# Antibody side chains against a Streptomyces condensation domain-containing protein

The target was a condensation domain-containing protein from Streptomyces, possibly a single domain of it: MFGGLGALPRPGDFGEPDVRYLPLPLGDAVRIRENMAGERKWRFGARPVIRALTYGVRPPDTDGLLTMHVSWTEPVVDEPLEQIVDRIAATLSL

Starting antibody Fv, with VH and VL each numbered sequentially: VH: EVQLQQSGAELVKPGASVKLSCTASGFTDNLYTAHWVKQRPEQGLEWIGRIFAAAGAVKYDPKFQGKATITADTSSNSAYLQLSSLTSEDTAVYYCSRWYLSSEDDYWGQGTLVTVSA VL: DIQMTQSPSSLSASLGGKVTITCKASQDIFKGLAWYQHKPGKGPRLLIHYASIRAPGIPSRFSGSGSGRDYSFSISNLEPEDIATYYCLQEFSLDTFGGGTKLEIK

Predicted complex (target, then binder):
Amino acid sequence: MFGGLGALPRPGDFGEPDVRYLPLPLGDAVRIRENMAGERKWRFGARPVIRALTYGVRPPDTDGLLTMHVSWTEPVVDEPLEQIVDRIAATLSL
Amino acid sequence: EVQLQQSGAELVKPGASVKLSCTASGFTDNLYTAHWVKQRPEQGLEWIGRIFAAAGAVKYDPKFQGKATITADTSSNSAYLQLSSLTSEDTAVYYCSRWYLSSEDDYWGQGTLVTVSA
Amino acid sequence: DIQMTQSPSSLSASLGGKVTITCKASQDIFKGLAWYQHKPGKGPRLLIHYASIRAPGIPSRFSGSGSGRDYSFSISNLEPEDIATYYCLQEFSLDTFGGGTKLEIK
């Protein structure tokens, strides 16, 4: 189940996703940090870079998958936003 | 720069317990996994288990269930490995490592030799 | 309970040459595989994670590839400092090291 999240296609210059498997309080999880091409705003313009952080979590004794996906465009917020998302993931409970 | 310092070598008797420590220096947060790894003389690396320090969530290789206990103390920026009911099979170098969630790299300690001898 | 079979257990190669090491998992690990370098008296050093992504500061002569159960790691343009033992580590479900490969340069 987790492997499918990390196998998404990537545009050529955005590099490979950073995929890590880790235990979270809610269950076994995958953390995916990636960059993607966005939609053109103008017919002649470059595609913007979409920055994203995704968590997939599988609670024990279930076949379900909880996902949290956050995306943004401004690189200056990478670090503070990633820290916020990481702390939310660390505190997830049912 | 984060550096991991492990506790000193141990010479212990069979049947005893030992608790090894791994302390990070430098400014760090508690959003990390810490791992313990065993290497017996002339042998390869064996993963023992890991802890997610912020939540205390621990996972072990089945071979080490009941042998190893991994804990973390975020106030002292330390992770611990306790080994119980020591036998000669536990004579090894034990390494700790950490991966901080947003980092592209990890950090490793220098290793701690445990010698179990009658 | 994922088993990792690493081959070969030892290698001898010439300076400037190329070597390739393989790891086979007992099940699909979805590229959850890292490669480590280990020298005596030091802790291991991460070279590659997620099968192919080099860690910071690792030169491009180190490379990894693979998917599913089958993974490869190569070092080109061998240098004297590459004398070490190399390990794969699956990180998909718990963690499991391969048996290691001792590299000698003659």

All structures and effects on binding here are computed predictions, presumably reasonable but never measured.

## Step 1

The variant with VH Thr33→Ile and VH Ala57→Asp, set against the starting design, was a stronger predicted binder and became the working design. VH Thr33 had only grazed target Leu22 and Pro23, and neither new residue made a steady contact, so the contacts did not explain the gain.

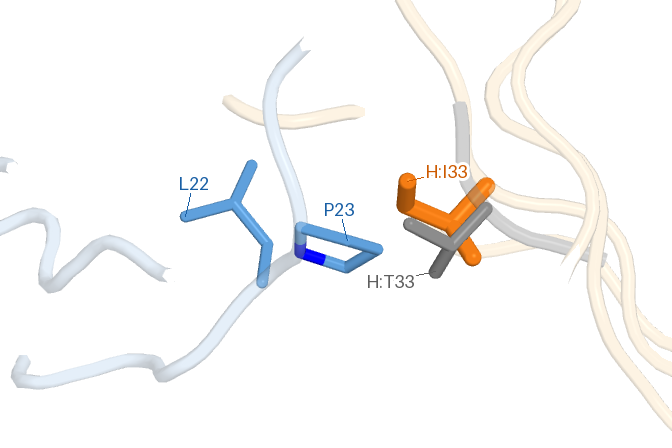
VH Thr33→Ile with target Leu22 and Pro23, showing the old side chain in gray, the new in orange and the target in blue. The close-ups each come from a single predicted structure, whose polar contacts are dashed; the text counts only contacts that most of the models share.

## Step 2

The variant with VH Arg50→Tyr, Lys59→Phe and Leu101→Lys was predicted to engage the target far less strongly than the working design. VH Arg50 and Lys59 had rested against target Pro23, and VH Leu101, in CDR-H3, against target Leu22, Arg31 and Asp86. The variant could not be placed reliably, though a lysine near target Arg31 may have been repelled.

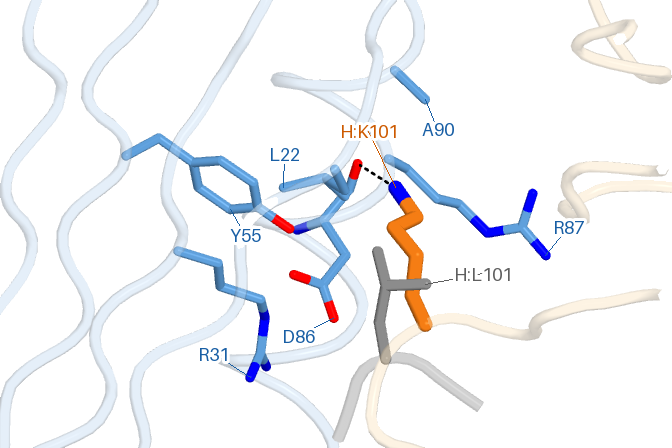
VH Leu101→Lys with target Leu22, Arg31, Asp86 and neighbors.

## Step 3

Built with VH Asp29→Ser, VH Trp99→Glu and VL Phe30→Tyr, the next variant was a much weaker predicted binder. VL Tyr30 kept the phenylalanine's contacts, and VH Ser29 lost only a brush with target Gln83. VH Glu99 scarcely reached target Arg20, against which tryptophan had packed, suggesting that an opposite charge was no substitute for a ring.

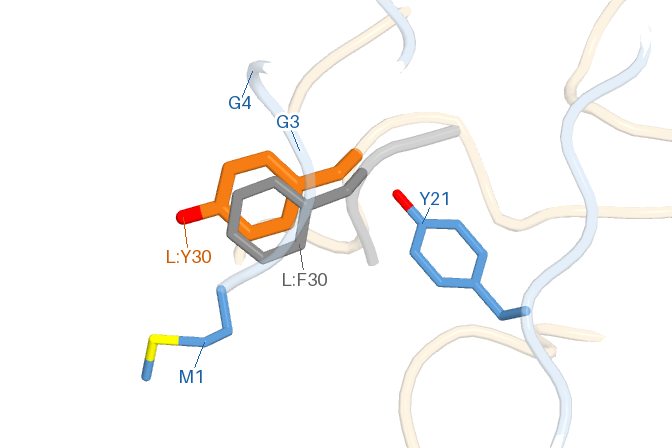
VL Phe30→Tyr with target Met1, Gly3, Gly4 and Tyr21.

## Step 4

With VL His49→Asp and Glu91→Ile, recognition was expected to deteriorate sharply. VL His49, a framework residue, had hydrogen-bonded to target Asp18 and lain against Arg20, while VL Glu91 only skimmed target Tyr21. No dependable pose emerged, so repulsion from target Asp18 remained a guess.

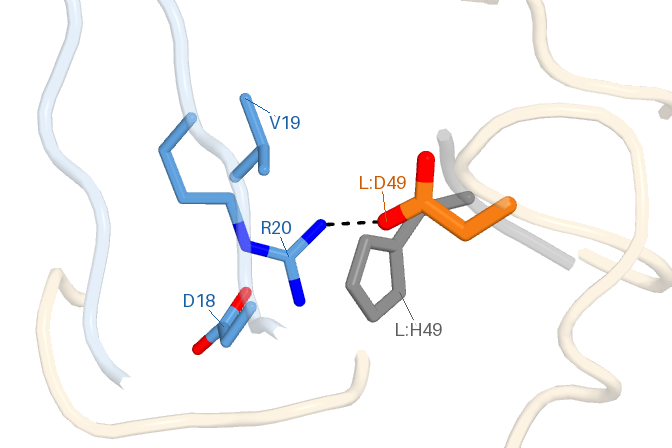
VL His49→Asp with target Asp18, Val19 and Arg20.

## Step 5

Consider VH Leu101→Met with VL Tyr50→Arg, which greatly worsened modelled binding. Both kept the earlier packing, but VH 101 lost its backbone hydrogen bond with target Arg31, and VL 50 its bond to the target Gly6 backbone. VL Phe30 also lost its backbone bond with target Tyr21, suggesting a wider disturbance.

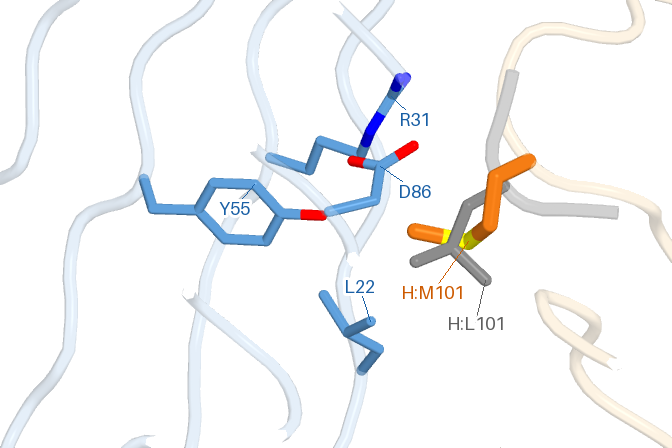
VH Leu101→Met with target Leu22, Arg31, Tyr55 and Asp86.

## Step 6

The predicted effect of VH Asn30→Gln and VL Ile29→Arg on affinity was severely detrimental. The longer amide lost asparagine's hydrogen bond to target Arg87. VL 29 hardly met the target in either form, but arginine may have unsettled CDR-L1, since neighboring VL Phe30 left target Gly3.

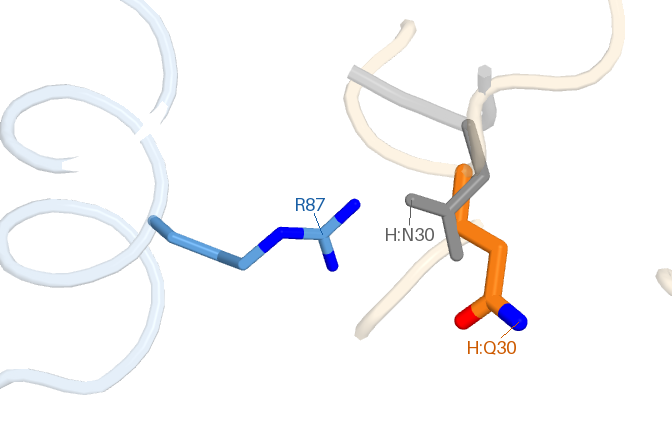
VH Asn30→Gln with target Arg87.

## Step 7

The variant with VH Leu101→Trp and VL His49→Trp, set against the working design, was a far weaker predicted binder. Its position on the target was uncertain. The large indoles may not have fitted where leucine had met target Leu22 and histidine had met target Arg20.

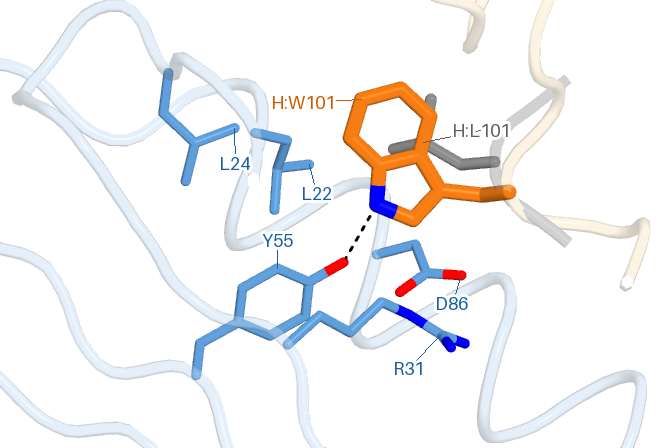
VH Leu101→Trp with target Leu22, Leu24, Arg31, Tyr55 and Asp86.

## Step 8

With VH Asn30→Tyr and VL Phe30→Trp, the binder was predicted to engage the target less strongly. VH Tyr30 lost the hydrogen bond to target Arg87. VL Trp30 kept the backbone bond with target Tyr21 but no longer covered Gly3, so larger rings did not bring closer contact.

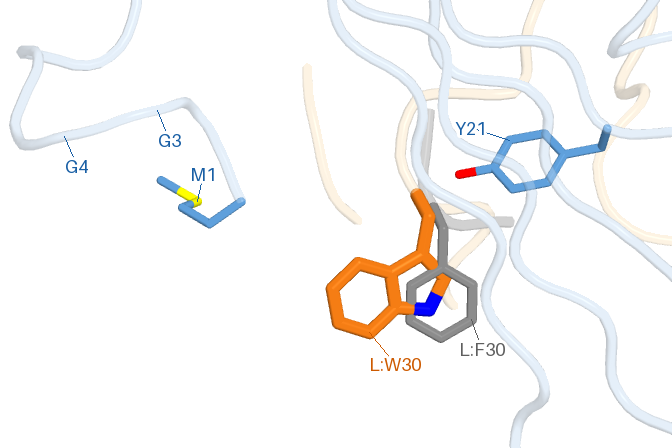
VL Phe30→Trp with target Met1, Gly3, Gly4 and Tyr21.

## Step 9

Built with VH Lys59→Arg and Leu101→Val, the variant was predicted to bind neither more nor less strongly, and was not kept. VH Arg59 traded packing against target Pro23 for a salt bridge with target Asp28. The shorter valine lost target Leu22 and the backbone bond with Arg31. Gain and loss may have cancelled.

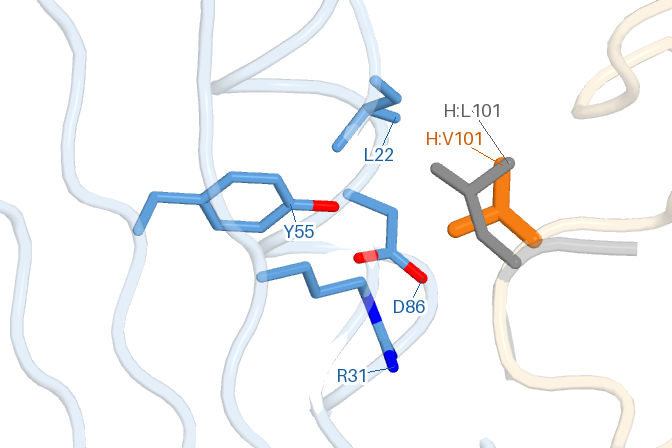
VH Leu101→Val with target Leu22, Arg31, Tyr55 and Asp86.

## Step 10

With VH Asp57→Lys and Lys59→Leu, recognition was expected to deteriorate. In CDR-H2, Lys57 reached target Pro23 and the Leu24 backbone, and VH Leu59 stayed against that proline. VL Phe92 left target Gly3, but overall the contacts did not explain the decline.

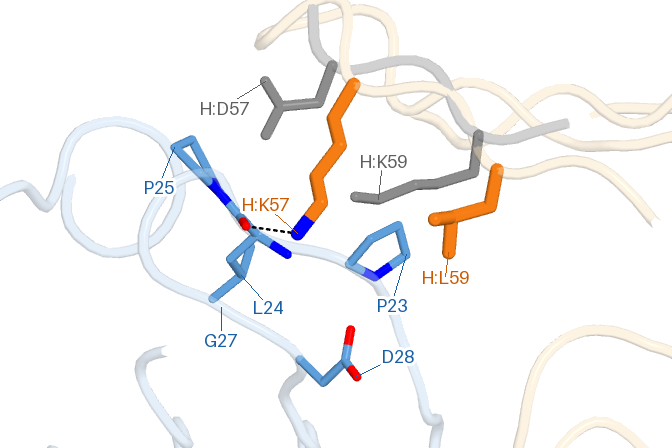
VH Asp57→Lys and Lys59→Leu with target Pro23, Leu24, Pro25, Gly27 and Asp28.

## Step 11

Consider VH Asn30→Asp, VL Ile53→Asn and VL Phe92→Tyr, which together improved predicted binding and entered the working design. VH Asp30 turned the hydrogen bond with target Arg87 into a salt bridge, adding charge without length. VL Asn53 exchanged packing against target Glu16 for a hydrogen bond to the Pro17 backbone. VL Tyr92 held target Gly3 and Tyr21 but released Phe2. The new polar contacts plausibly helped, though no replacement was tested alone.

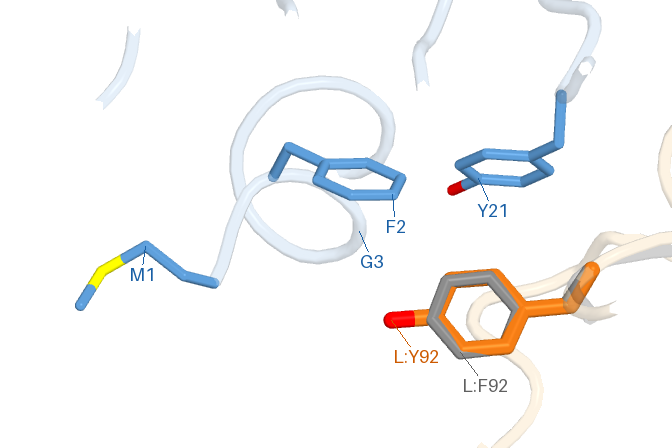
VL Phe92→Tyr with target Met1, Phe2, Gly3 and Tyr21.

## Step 12

The computed effect of VH Asp30→Asn, VH Glu104→Asp and VL Tyr92→Phe on affinity was detrimental. The reversions gave up the salt bridge with target Arg87 and packing against target Gly3. Shortening VH 104 eased a close approach to like-charged target Asp18 but lost a backbone bond with Arg20. Any of these losses could have mattered.

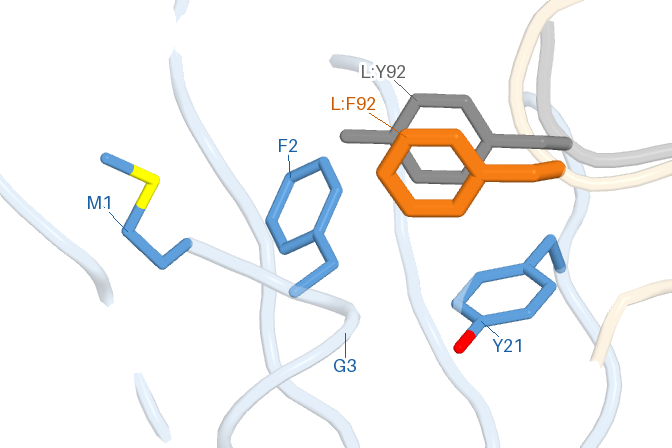
VL Tyr92→Phe with target Met1, Phe2, Gly3 and Tyr21.

## Step 13

The variant with VH Asp30→Lys and Leu31→Phe, set against the working design, was a weaker predicted binder. Reversing the charge removed the salt bridge with target Arg87, probably at a cost. VH Phe31 stayed against that arginine and reached target Ala90, but lost leucine's contacts with target Gln83 and Asp86.

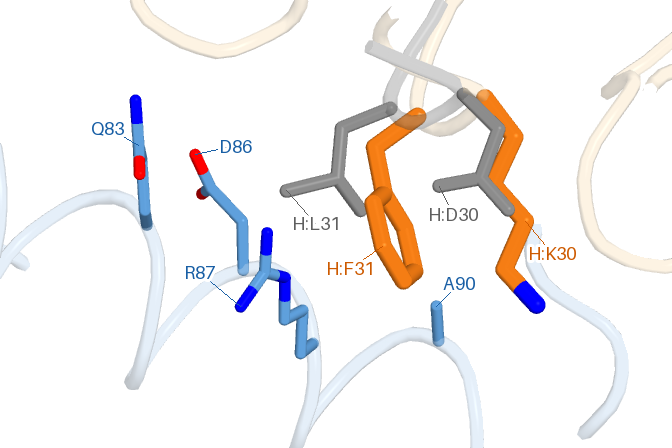
VH Asp30→Lys and Leu31→Phe with target Gln83, Asp86, Arg87 and Ala90.

## Step 14

With VH Leu101→Pro and VL Gly32→Glu, the binder was predicted to engage the target far less strongly. No trustworthy complex emerged. Proline, rigid and lacking a backbone NH, may have distorted CDR-H3, while glutamate may have crowded target Tyr21, which glycine had only brushed.

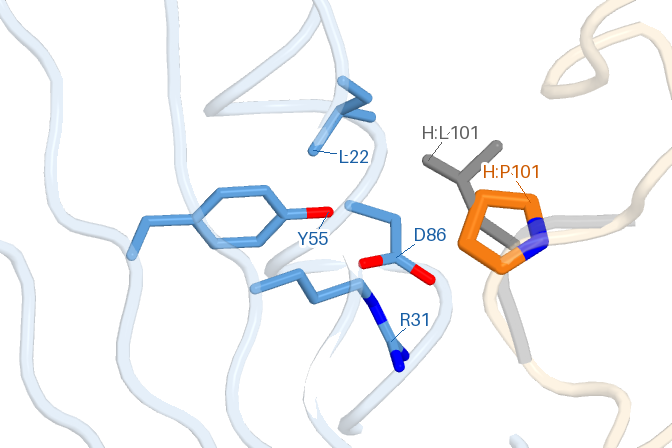
VH Leu101→Pro, laid onto the earlier design's pose, with target Leu22, Arg31, Tyr55 and Asp86.

## Step 15

Built with VH Trp99→His and VL Phe30→Glu, the variant was a roughly equivalent predicted binder and was set aside. Histidine lost target Leu22 but stayed against Arg20 and hydrogen-bonded to it. Glutamate swapped packing on target Gly3 and Gly4 for a bond to the Gly4 backbone, keeping the backbone bond with Tyr21. Polar contacts apparently made up for lost packing.

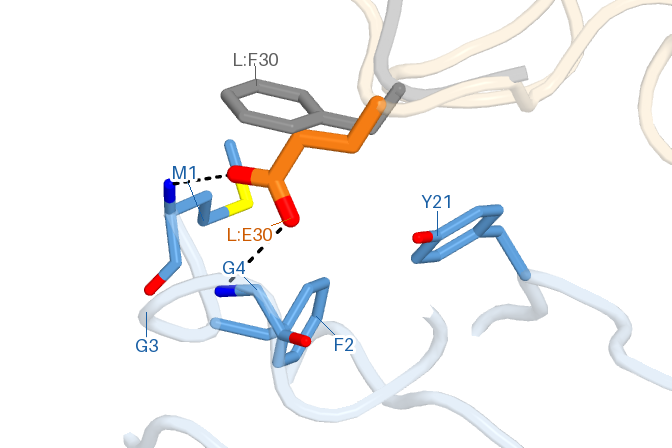
VL Phe30→Glu with target Met1, Phe2, Gly3, Gly4 and Tyr21.

## Step 16

With VL Phe30→Ile and Tyr50→Val, recognition was expected to deteriorate. Isoleucine lost target Gly4, and valine, though still against target Val19, lost both packing and the hydrogen bond at Gly6. These smaller side chains probably fell short of the glycine-rich stretch.

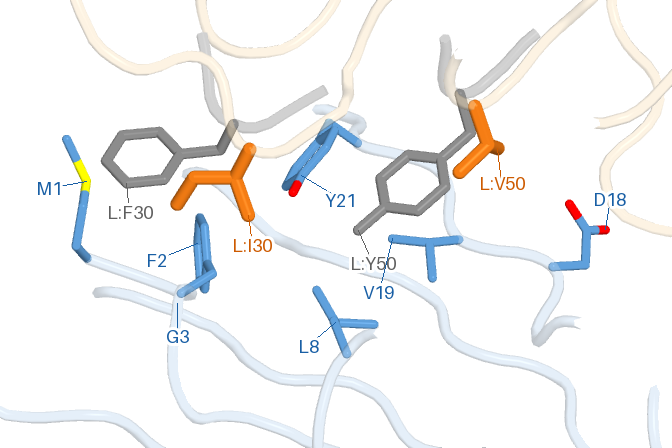
VL Phe30→Ile and Tyr50→Val with target Gly3, Val19, Tyr21 and neighbors.

## Step 17

Consider VH Trp99→His with VL Asp95→Trp, which improved modelled binding and were both kept. Histidine again packed against and hydrogen-bonded to target Arg20, which now also formed a salt bridge with VH Asp106. VH Ile33 settled against target Pro23. VL 95 made no steady target contact before or after, so any contribution from it was presumably indirect.

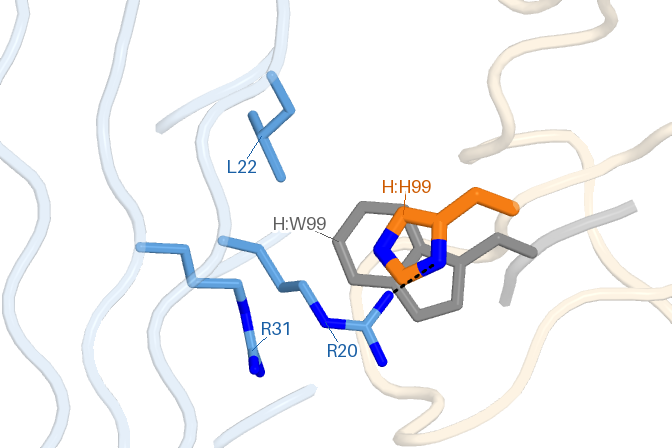
VH Trp99→His with target Arg20, Leu22 and Arg31.

## The resulting design

The best design carried VH Asn30→Asp, Thr33→Ile, Ala57→Asp and Trp99→His, with VL Ile53→Asn, Phe92→Tyr and Asp95→Trp. It was predicted to bind far better than the start, with a confidently modelled interface.

Final sequence: VH: EVQLQQSGAELVKPGASVKLSCTASGFTDDLYIAHWVKQRPEQGLEWIGRIFAAAGDVKYDPKFQGKATITADTSSNSAYLQLSSLTSEDTAVYYCSRHYLSSEDDYWGQGTLVTVSA VL: DIQMTQSPSSLSASLGGKVTITCKASQDIFKGLAWYQHKPGKGPRLLIHYASNRAPGIPSRFSGSGSGRDYSFSISNLEPEDIATYYCLQEYSLWTFGGGTKLEIK

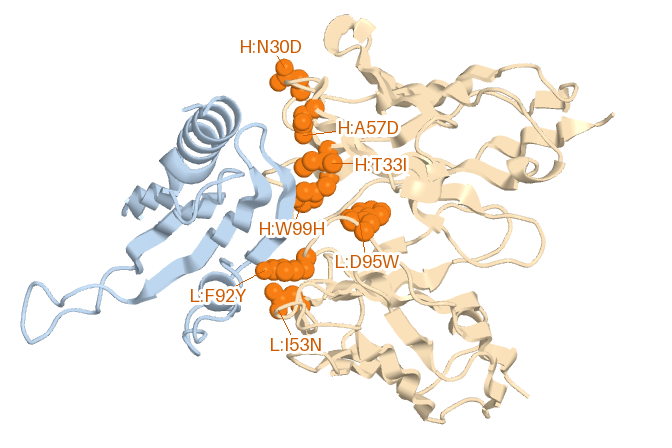
The final complex, with the target pale blue, the binder pale orange and the changed side chains as orange spheres.

## What the target wanted

Around the target strand from Asp18 to Leu24, the predictions favored surrounding Arg20 with rings able to hydrogen-bond, VH His99 and VL His49, supported by VH Asp106 and a backbone bond involving VH Glu104. They also favored a medium aliphatic side chain at VH 101, against target Leu22 and Asp86. At helical target Arg87, the preferred partner was a short acid at VH 30, beside VH Leu31.

Toward the target's N-terminus and Tyr21, the predictions favored aromatics at VL 30, 50 and 92, although glutamate at VL 30 was tolerated in one pairing. A small amide at VL 53 suited the target Pro17 backbone.

They disfavored longer or positive residues at VH 30, glutamate at VH 99, and lysine, methionine, tryptophan or proline at VH 101, as well as the replacements tried at VL His49 and Tyr50. Because replacements always came in groups, each of these preferences remained an inference.